Target, an archaemetzincin from unclassified Theionarchaea: MDLIGIIPTGKVWGLILTDIILDVKEEFRKAGKDVSLDILTERPYPIPRLAFDVNLGKYRVEGFLLKGLDIKTEVERIYKISIDKVLILTDVDICDPPNMNGIGYADMTHLFAIVSMYKLQKGASKAVLKERMVKESLHELGHTYGLDHCSKNNCPMSESHSVLEVDQKSSEFCPRCIAELSESGYGEYWGV

Starting nanobody (VHH): EVQLVESGGGLVQPGGSLRLSCAASGFTFSNGVASWVRQAPGKGLEWVSYIFLNTGNSNYADSVKGRFTISRDNSKNTLYLQMNSLRAEDTASYYCARLIVDEGLREVWGQGTLVTVSS

This is the structural model for those sequences.
Amino acid sequence: MDLIGIIPTGKVWGLILTDIILDVKEEFRKAGKDVSLDILTERPYPIPRLAFDVNLGKYRVEGFLLKGLDIKTEVERIYKISIDKVLILTDVDICDPPNMNGIGYADMTHLFAIVSMYKLQKGASKAVLKERMVKESLHELGHTYGLDHCSKNNCPMSESHSVLEVDQKSSEFCPRCIAELSESGYGEYWGV
Amino acid sequence: EVQLVESGGGLVQPGGSLRLSCAASGFTFSNGVASWVRQAPGKGLEWVSYIFLNTGNSNYADSVKGRFTISRDNSKNTLYLQMNSLRAEDTASYYCARLIVDEGLREVWGQGTLVTVSS
């Protein structure tokens, strides 16, 4: 069972965080993958001010990754925990140039995923925002498990360039992605 | 102000049981990780157990697995360690500890409670 450490940042807190976690866990369970999603912090982590790019008016993902790595490292050291993945949740606009869509990010080391509610929350009820966050969290975590974009619109791995496209896709992994999740491994970038 | 205060230590015979408590104040005790750590006389620190406060997901050092149980009551801001089948080698000062995430990362420790397992 993989441990996914959750780092909420900014104003990502409360019942919506709990609901996102429960729904993400359930969608992985439906796909045959047991995961534990555990909040690593007693309160939301402050938005990293040094990540703000004054020229772009957005927060660079590197700043979140650096803080996420610091938290992961210290939690593992102090508590003797092994954390397989980290999901960082934020409410500020993010970027990873040249990718400027600002909804989500998964790093090339297959350890970190970031999802921002900044664009997803606009005009949304709490229920709609939760659904959007769940779909995007599954998308970015799917990338950390080695999943590529899916050509089917009925899968969270479908590529989304807008909030409208997020709303059109399903939160349920398609059969191809389910098969790939059962074959996913770790250690491509991390030796034992 | 974040504080952790342990209690429940004392003298117990081998094979006996004790329940340690750690009262927390100054923060929400519903999320993050909490732990028990011990230090035997003349020895270094030994990690004993952790618990994720939101899920209850927990683990133990091999030396205590099957004998000790970590738990929490989030409504009372209290962490527990139920210690059964105590052995002389469990004699130690027991501390609760947390990593607090604010603008930095800092460890918060209680003052400890002494457990002595002796005939």

The site combines a target strand and loop, from Ser36 to Pro46, with a helix carrying Ile71, Glu74, Ile78 and Tyr79. The binder's CDR1 pairs with the backbone at target Ile39 and Thr41, CDR2 surrounds target Asp38, and CDR3 lies along the helix. Numbering is sequential along each chain, not by an antibody scheme, and all edits are in the binder. Every structure here is predicted, and every verdict on binding is computed from those models rather than measured.

Trial 1 combines Val33→Arg, Tyr50→Trp and Val101→Asn, and is predicted to bind far more weakly. Val33 and Tyr50 originally rest against target Tyr79, and Val101 against target Thr41 and Tyr45. The variant has no reliable pose, so a poor fit of charge, bulk or polarity on these surfaces is only an inference.

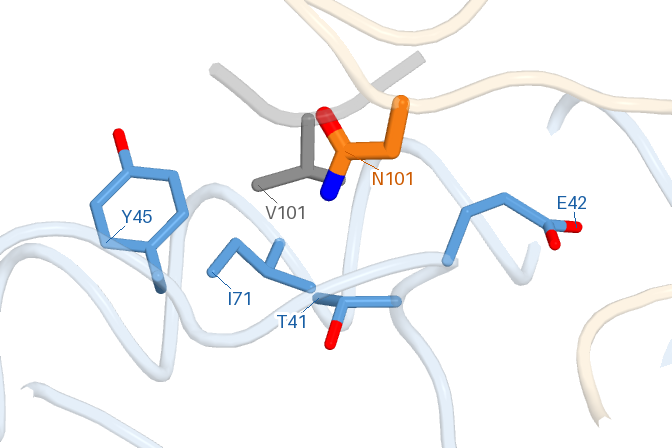
Val101→Asn beside target Thr41, Glu42, Tyr45 and Ile71, with the old side chain gray, the new one orange and target residues blue. Only one of the repeated predictions is pictured each time, with dashes for its possible hydrogen bonds; only those that persist from model to model count as bonds in the text.

Trial 2, Phe52→Arg with Leu99→Val, is a large predicted loss. Phe52 normally covers target Leu3, Asp38, Leu40 and Ile81, while Leu99 sits on the helix. The model cannot place this variant with confidence, but both edits plausibly sacrifice hydrophobic packing.

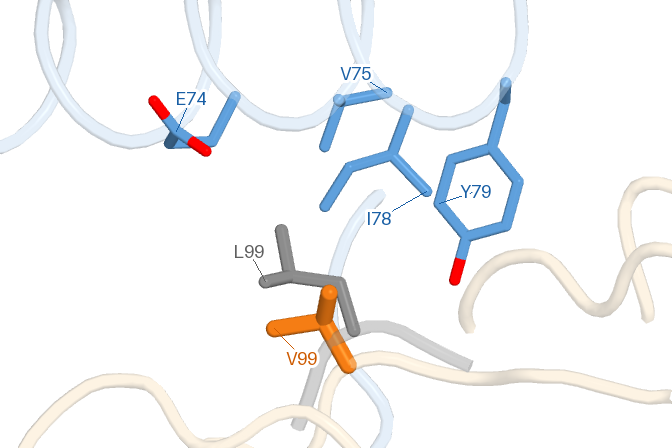
Leu99→Val, overlaid on the earlier pose, with target Glu74, Val75, Ile78 and Tyr79.

Trial 3, Leu105→Phe in CDR3, is predicted to strengthen binding. The ring meets the same target residues as leucine, Asp70, Ile71 and Glu74, perhaps covering them more fully. A like-charge approach between binder Glu107 and target Glu74 disappears, though another appears between binder Arg106 and target Arg43. This becomes the incumbent, the design on which further edits are made.

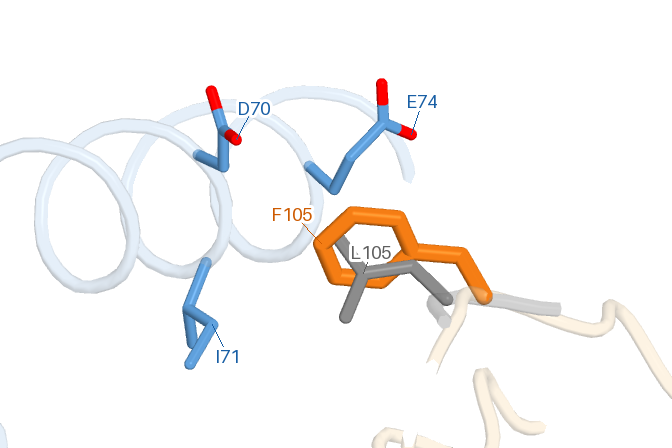
Leu105→Phe with target Asp70, Ile71 and Glu74.

Trial 4 pairs Val33→Ile with Asn54→Phe and is favored by the calculation. Ile33 keeps valine's contacts with target Tyr79 and Ile81, including the backbone hydrogen bond to Tyr79. Position 54 trades a hydrogen bond to the target's Ile39 backbone for packing against target Thr18, and binder Gly32 also loses its bond to that backbone. Added nonpolar surface may outweigh those bonds, though neither edit is isolated. Both carry forward.

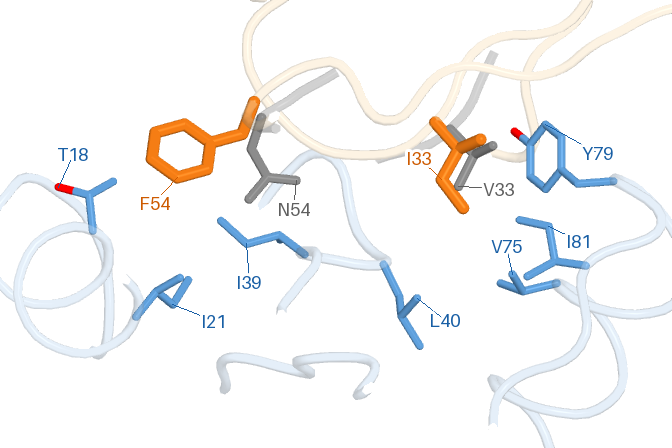
Val33→Ile and Asn54→Phe among target residues including Thr18, Ile39, Tyr79 and Ile81.

Trial 5, Ser35→Pro with Arg98→Leu, is strongly disfavored by the calculation. Pro35 still touches target Tyr79, and position 98 stays peripheral, so their contacts explain little. Proline may disturb the binder strand that supports this face.

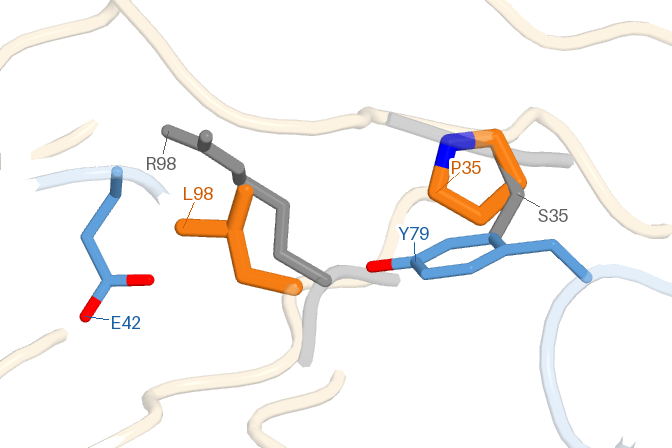
Ser35→Pro and Arg98→Leu with target Glu42 and Tyr79.

In trial 6, Phe52→Ile and Thr55→Ile are predicted to weaken binding greatly. No dependable pose emerges. The edits remove CDR2's ring from the target's Leu3, Leu40 and Ile81 patch, along with the hydroxyl that bonds to target Asp38, and either could matter.

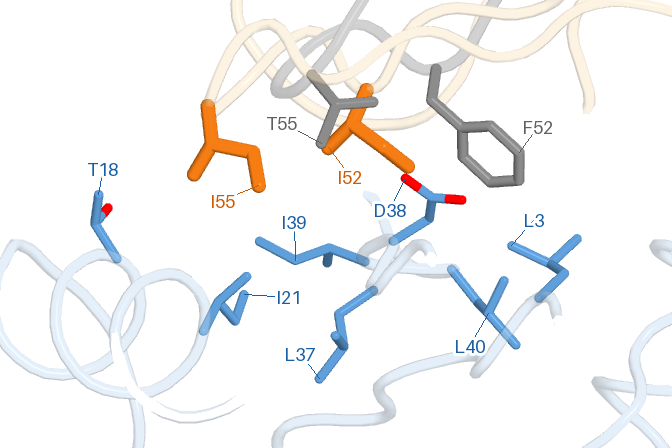
Phe52→Ile and Thr55→Ile near target Leu3, Asp38, Ile39 and Leu40.

Trial 7 makes Gly32→Gln and Ile100→His, for a large predicted loss. His100 adds a hydrogen bond to target Glu42, which isoleucine only touches. However, position 32 loses its backbone pairing with target Thr41, and binder Val101 loses its backbone bond to target Glu42. A side chain at 32 may hold the chains apart.

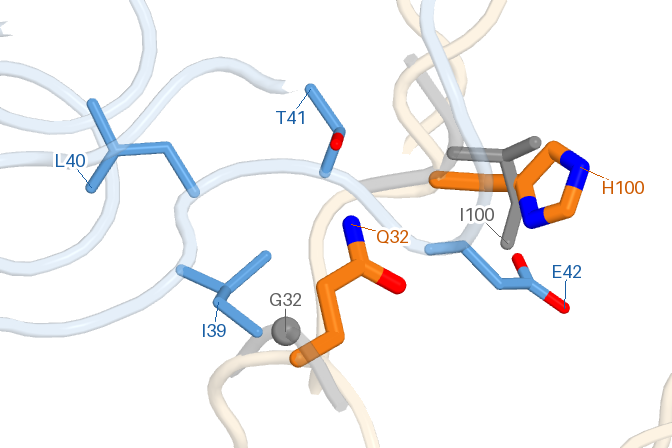
Gly32→Gln and Ile100→His along target Ile39 to Glu42.

Trial 8, Gly32→Gln with Ser35→Asp, is predicted to bind much more weakly. Its placement is uncertain. The glycine that pairs with target Thr41 is again replaced, and a carboxylate may be costly to bury where serine meets target Tyr79.

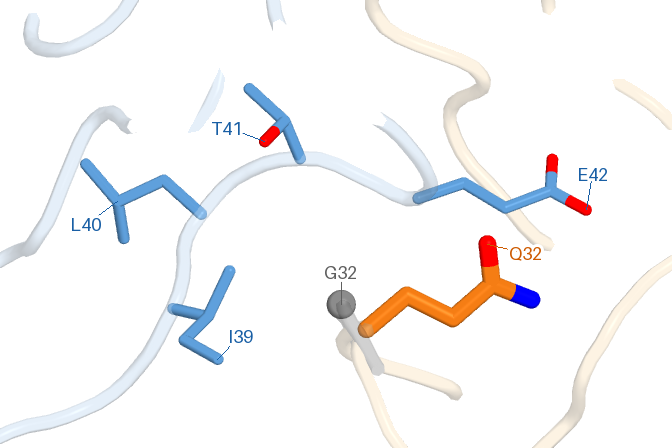
Gly32→Gln beside target Ile39, Leu40, Thr41 and Glu42.

Trial 9 introduces Ile33→Arg and Thr55→Ser, which the calculation strongly disfavors. There is no trustworthy pose to inspect. Serine retains a hydroxyl for target Asp38, so suspicion falls more on the long, charged arginine replacing isoleucine against target Tyr79 and Ile81.

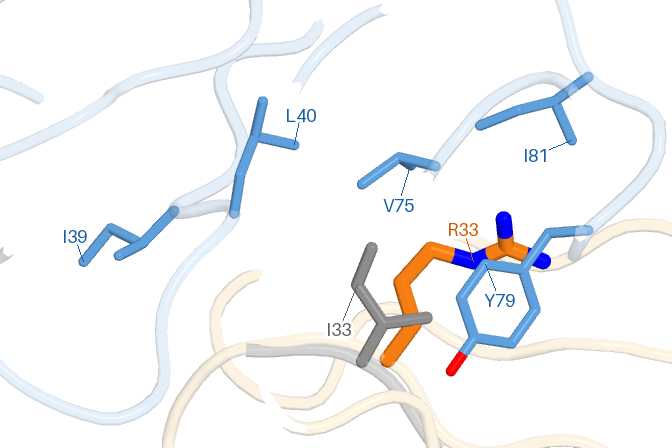
Ile33→Arg with target Ile39, Leu40, Val75, Tyr79 and Ile81.

Trial 10, Ser58→Thr in CDR2, is a predicted loss. Neither residue keeps a steady contact with the target. Packing shifts elsewhere, with binder Ile33 leaving target Ile81 and binder Phe52 leaving target Leu40, but the contacts offer no direct cause.

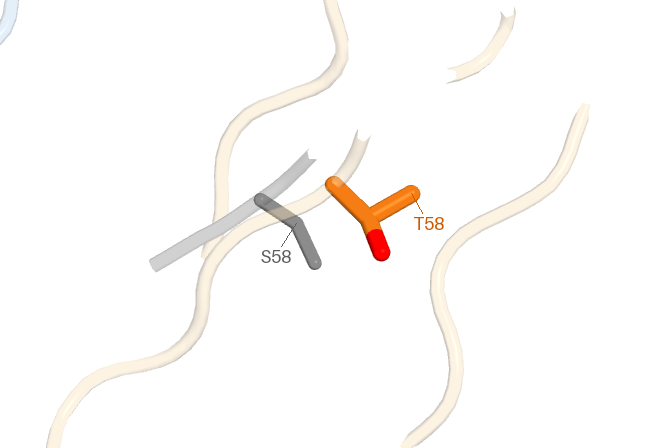
Ser58→Thr, with no target residue near enough to draw.

Trial 11 combines Asn31→Phe, Glu103→Asp and Phe105→Leu, and is predicted to bind more tightly. Phe31 keeps target Trp13 and Ile39 and exchanges Glu42 for Thr18, a largely nonpolar setting that should suit a ring. The shorter Asp103 lets go of target Pro46, while the restored Leu105 meets target Tyr45, Ile71 and Glu74. Binder Val101 also spreads onto target Glu42, Arg43 and Pro46. Credit cannot be divided, and all three edits enter the incumbent.

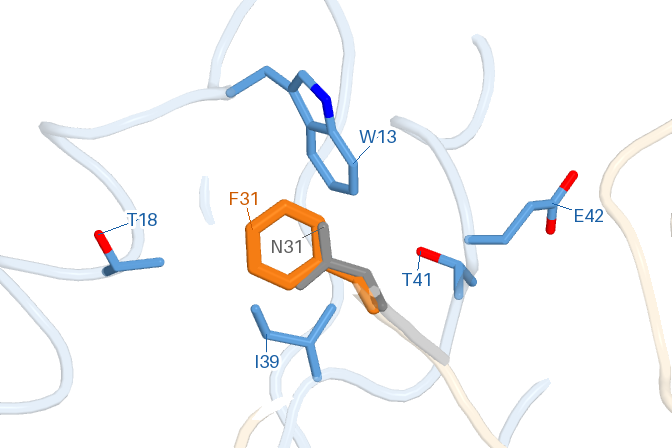
Asn31→Phe with target Trp13, Thr18, Ile39, Thr41 and Glu42.

Trial 12, Ala34→Trp with Thr55→Arg, brings a large predicted loss. Position 55 gives up its hydrogen bond to target Asp38 and reaches target Leu22 instead. Trp34, like alanine, only grazes target Tyr79, but binder Trp47 and Tyr50 stop packing against that ring, suggesting that the added bulk shifts this face.

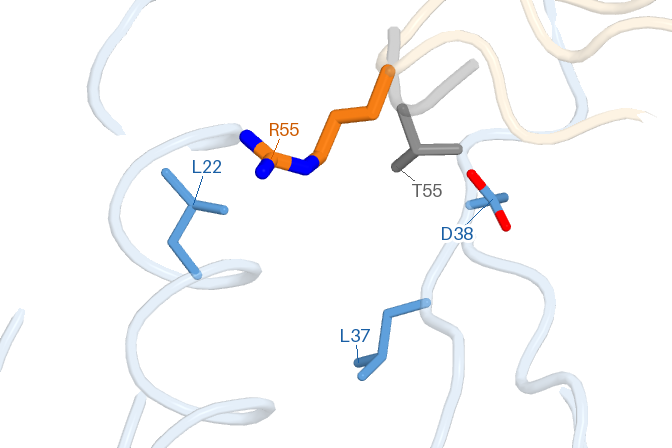
Thr55→Arg with target Leu22, Leu37 and Asp38.

With Asn57→Pro and Arg98→Lys, trial 13 is predicted to bind far more weakly. Proline touches target Asp38 but cannot reproduce asparagine's hydrogen bonds to target Ser36 and Asp38. Lys98 gains a salt bridge with target Glu42, which apparently does not compensate.

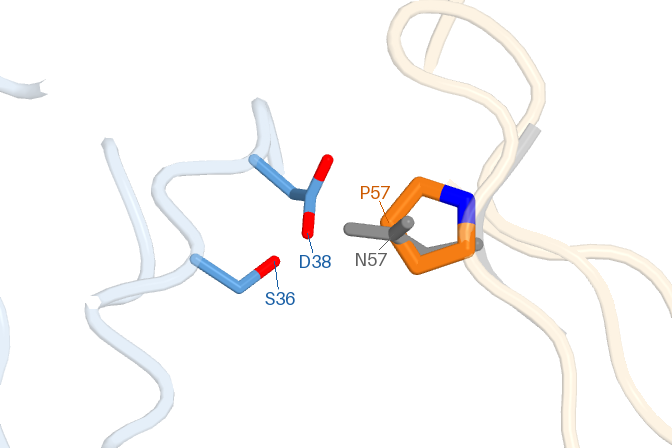
Asn57→Pro with target Ser36 and Asp38.

Trial 14 makes Gly32→Tyr, Ile33→Arg and Arg98→Phe, and is heavily disfavored by the calculation. The pose is unresolved. Crowding at target Thr41 and charge beside target Leu40, Tyr79 and Ile81 would both fit the earlier results at binder positions 32 and 33.

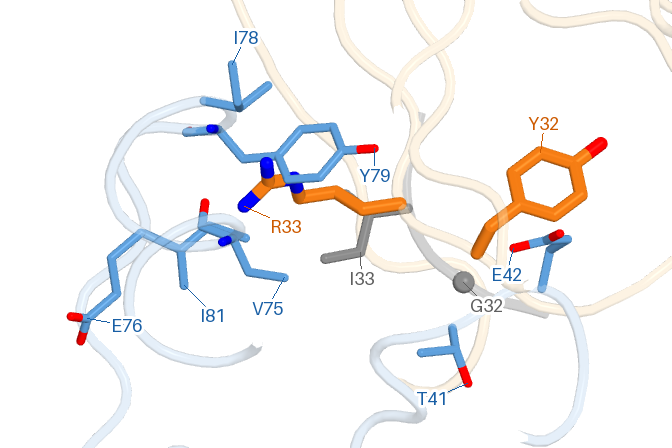
Ile33→Arg and Gly32→Tyr, overlaid on the earlier pose, near target Thr41, Glu42, Tyr79 and Ile81.

Trial 15, Thr55→Arg alone, is predicted to weaken binding. Arginine forms no salt bridge with target Asp38. It loses threonine's hydrogen bond there and ends up near the like charge of target Lys25. The loss is milder than in trial 12, implying that Trp34 adds its own cost in that pair.

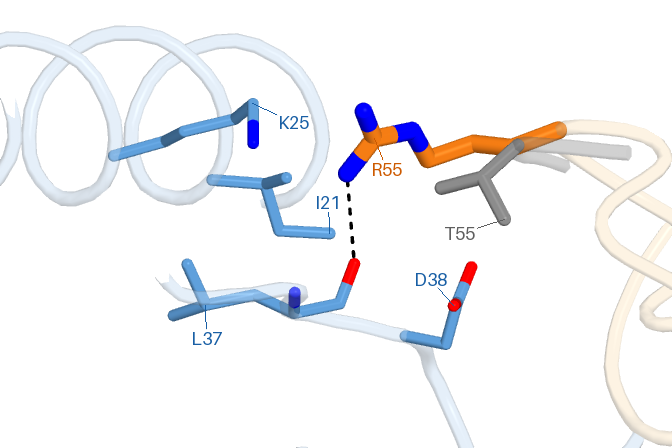
Thr55→Arg with target Ile21, Lys25, Leu37 and Asp38.

Trial 16, Val101→Ser, is a large predicted loss. Serine adds a hydrogen bond to target Glu42 but gives up packing against target Glu42, Arg43 and Pro46, and binder Ile33 loses its bond to target Tyr79. This target loop appears to reward valine's nonpolar bulk more than an extra polar bond.

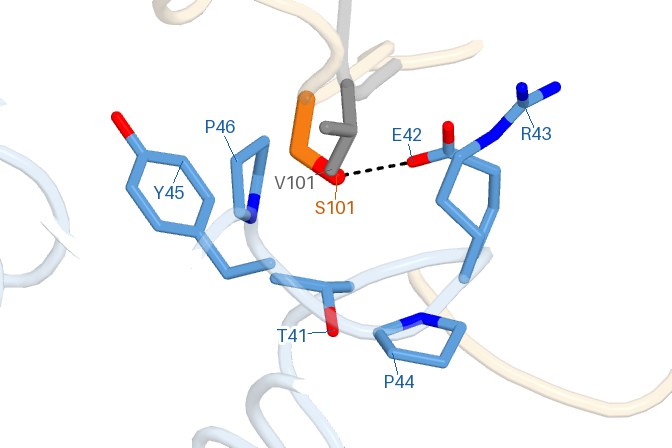
Val101→Ser along target Thr41 to Pro46.

Trial 17, Phe31→Asn with Phe52→Thr, is predicted to bind more weakly. Asn31 retains target Trp13 and Ile39 but loses Thr18. Thr52 hydrogen-bonds to target Asp38 while leaving target Leu3, Leu40 and Ile81. Reduced hydrophobic coverage is a likely cause, at either position or both.

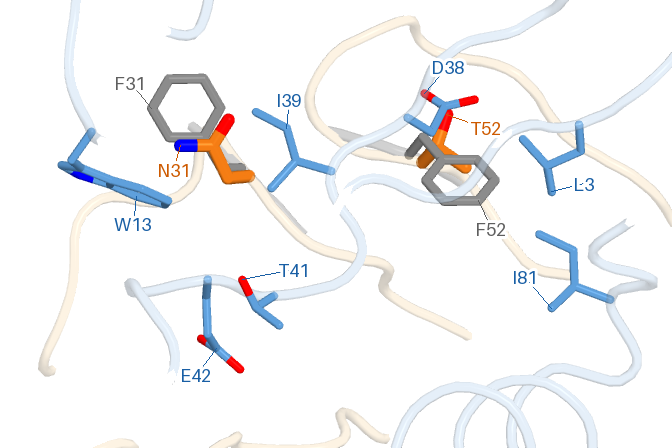
Phe31→Asn and Phe52→Thr near target Leu3, Trp13, Asp38, Ile39 and Ile81.

The best design overall is the incumbent from trial 11, predicted to bind far more tightly than the start. It carries Asn31→Phe, Val33→Ile, Asn54→Phe and Glu103→Asp, with position 105 back at leucine.

Final sequence: EVQLVESGGGLVQPGGSLRLSCAASGFTFSFGIASWVRQAPGKGLEWVSYIFLFTGNSNYADSVKGRFTISRDNSKNTLYLQMNSLRAEDTASYYCARLIVDDGLREVWGQGTLVTVSS

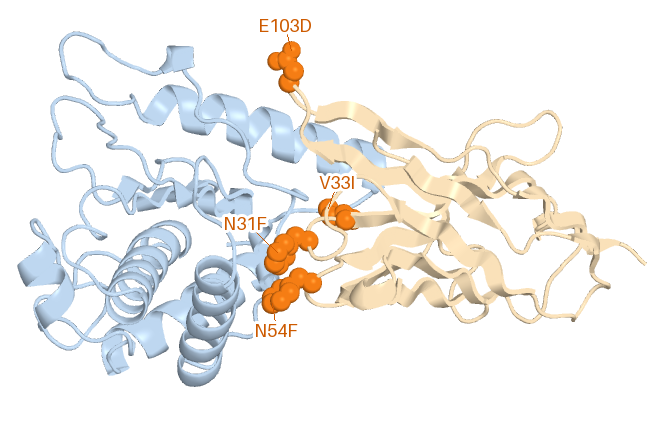
The final complex, with the target pale blue, the binder pale orange and side chains that differ from the start as orange spheres.

Against this target, the predictions favor broad hydrophobic packing around specific hydrogen bonds. Binder Ile33, Trp47, Tyr50 and Leu99 enclose target Tyr79, with a small, neutral Ser35 alongside. An aromatic at binder position 52 covers target Leu3, Leu40 and Ile81, and a compact nonpolar side chain at 101 fits the target's Thr41 to Pro46 loop. Phenylalanines at 31 and 54 are favored near target Thr18, though each arrives with other edits, and either leucine or phenylalanine serves at 105.

On the polar side, the predictions favor keeping binder Gly32 for backbone pairing, and Thr55 and Asn57 as short hydrogen-bond donors to target Asp38. Single edits argue against arginine at 55, serine at 101 and threonine at 58. Combined edits cast doubt on arginine at 33, bulk at 32 or 34, proline at 35 or 57, and replacing Arg98. In these models, a new hydrogen bond or salt bridge does not make up for losing the established packing and bonds.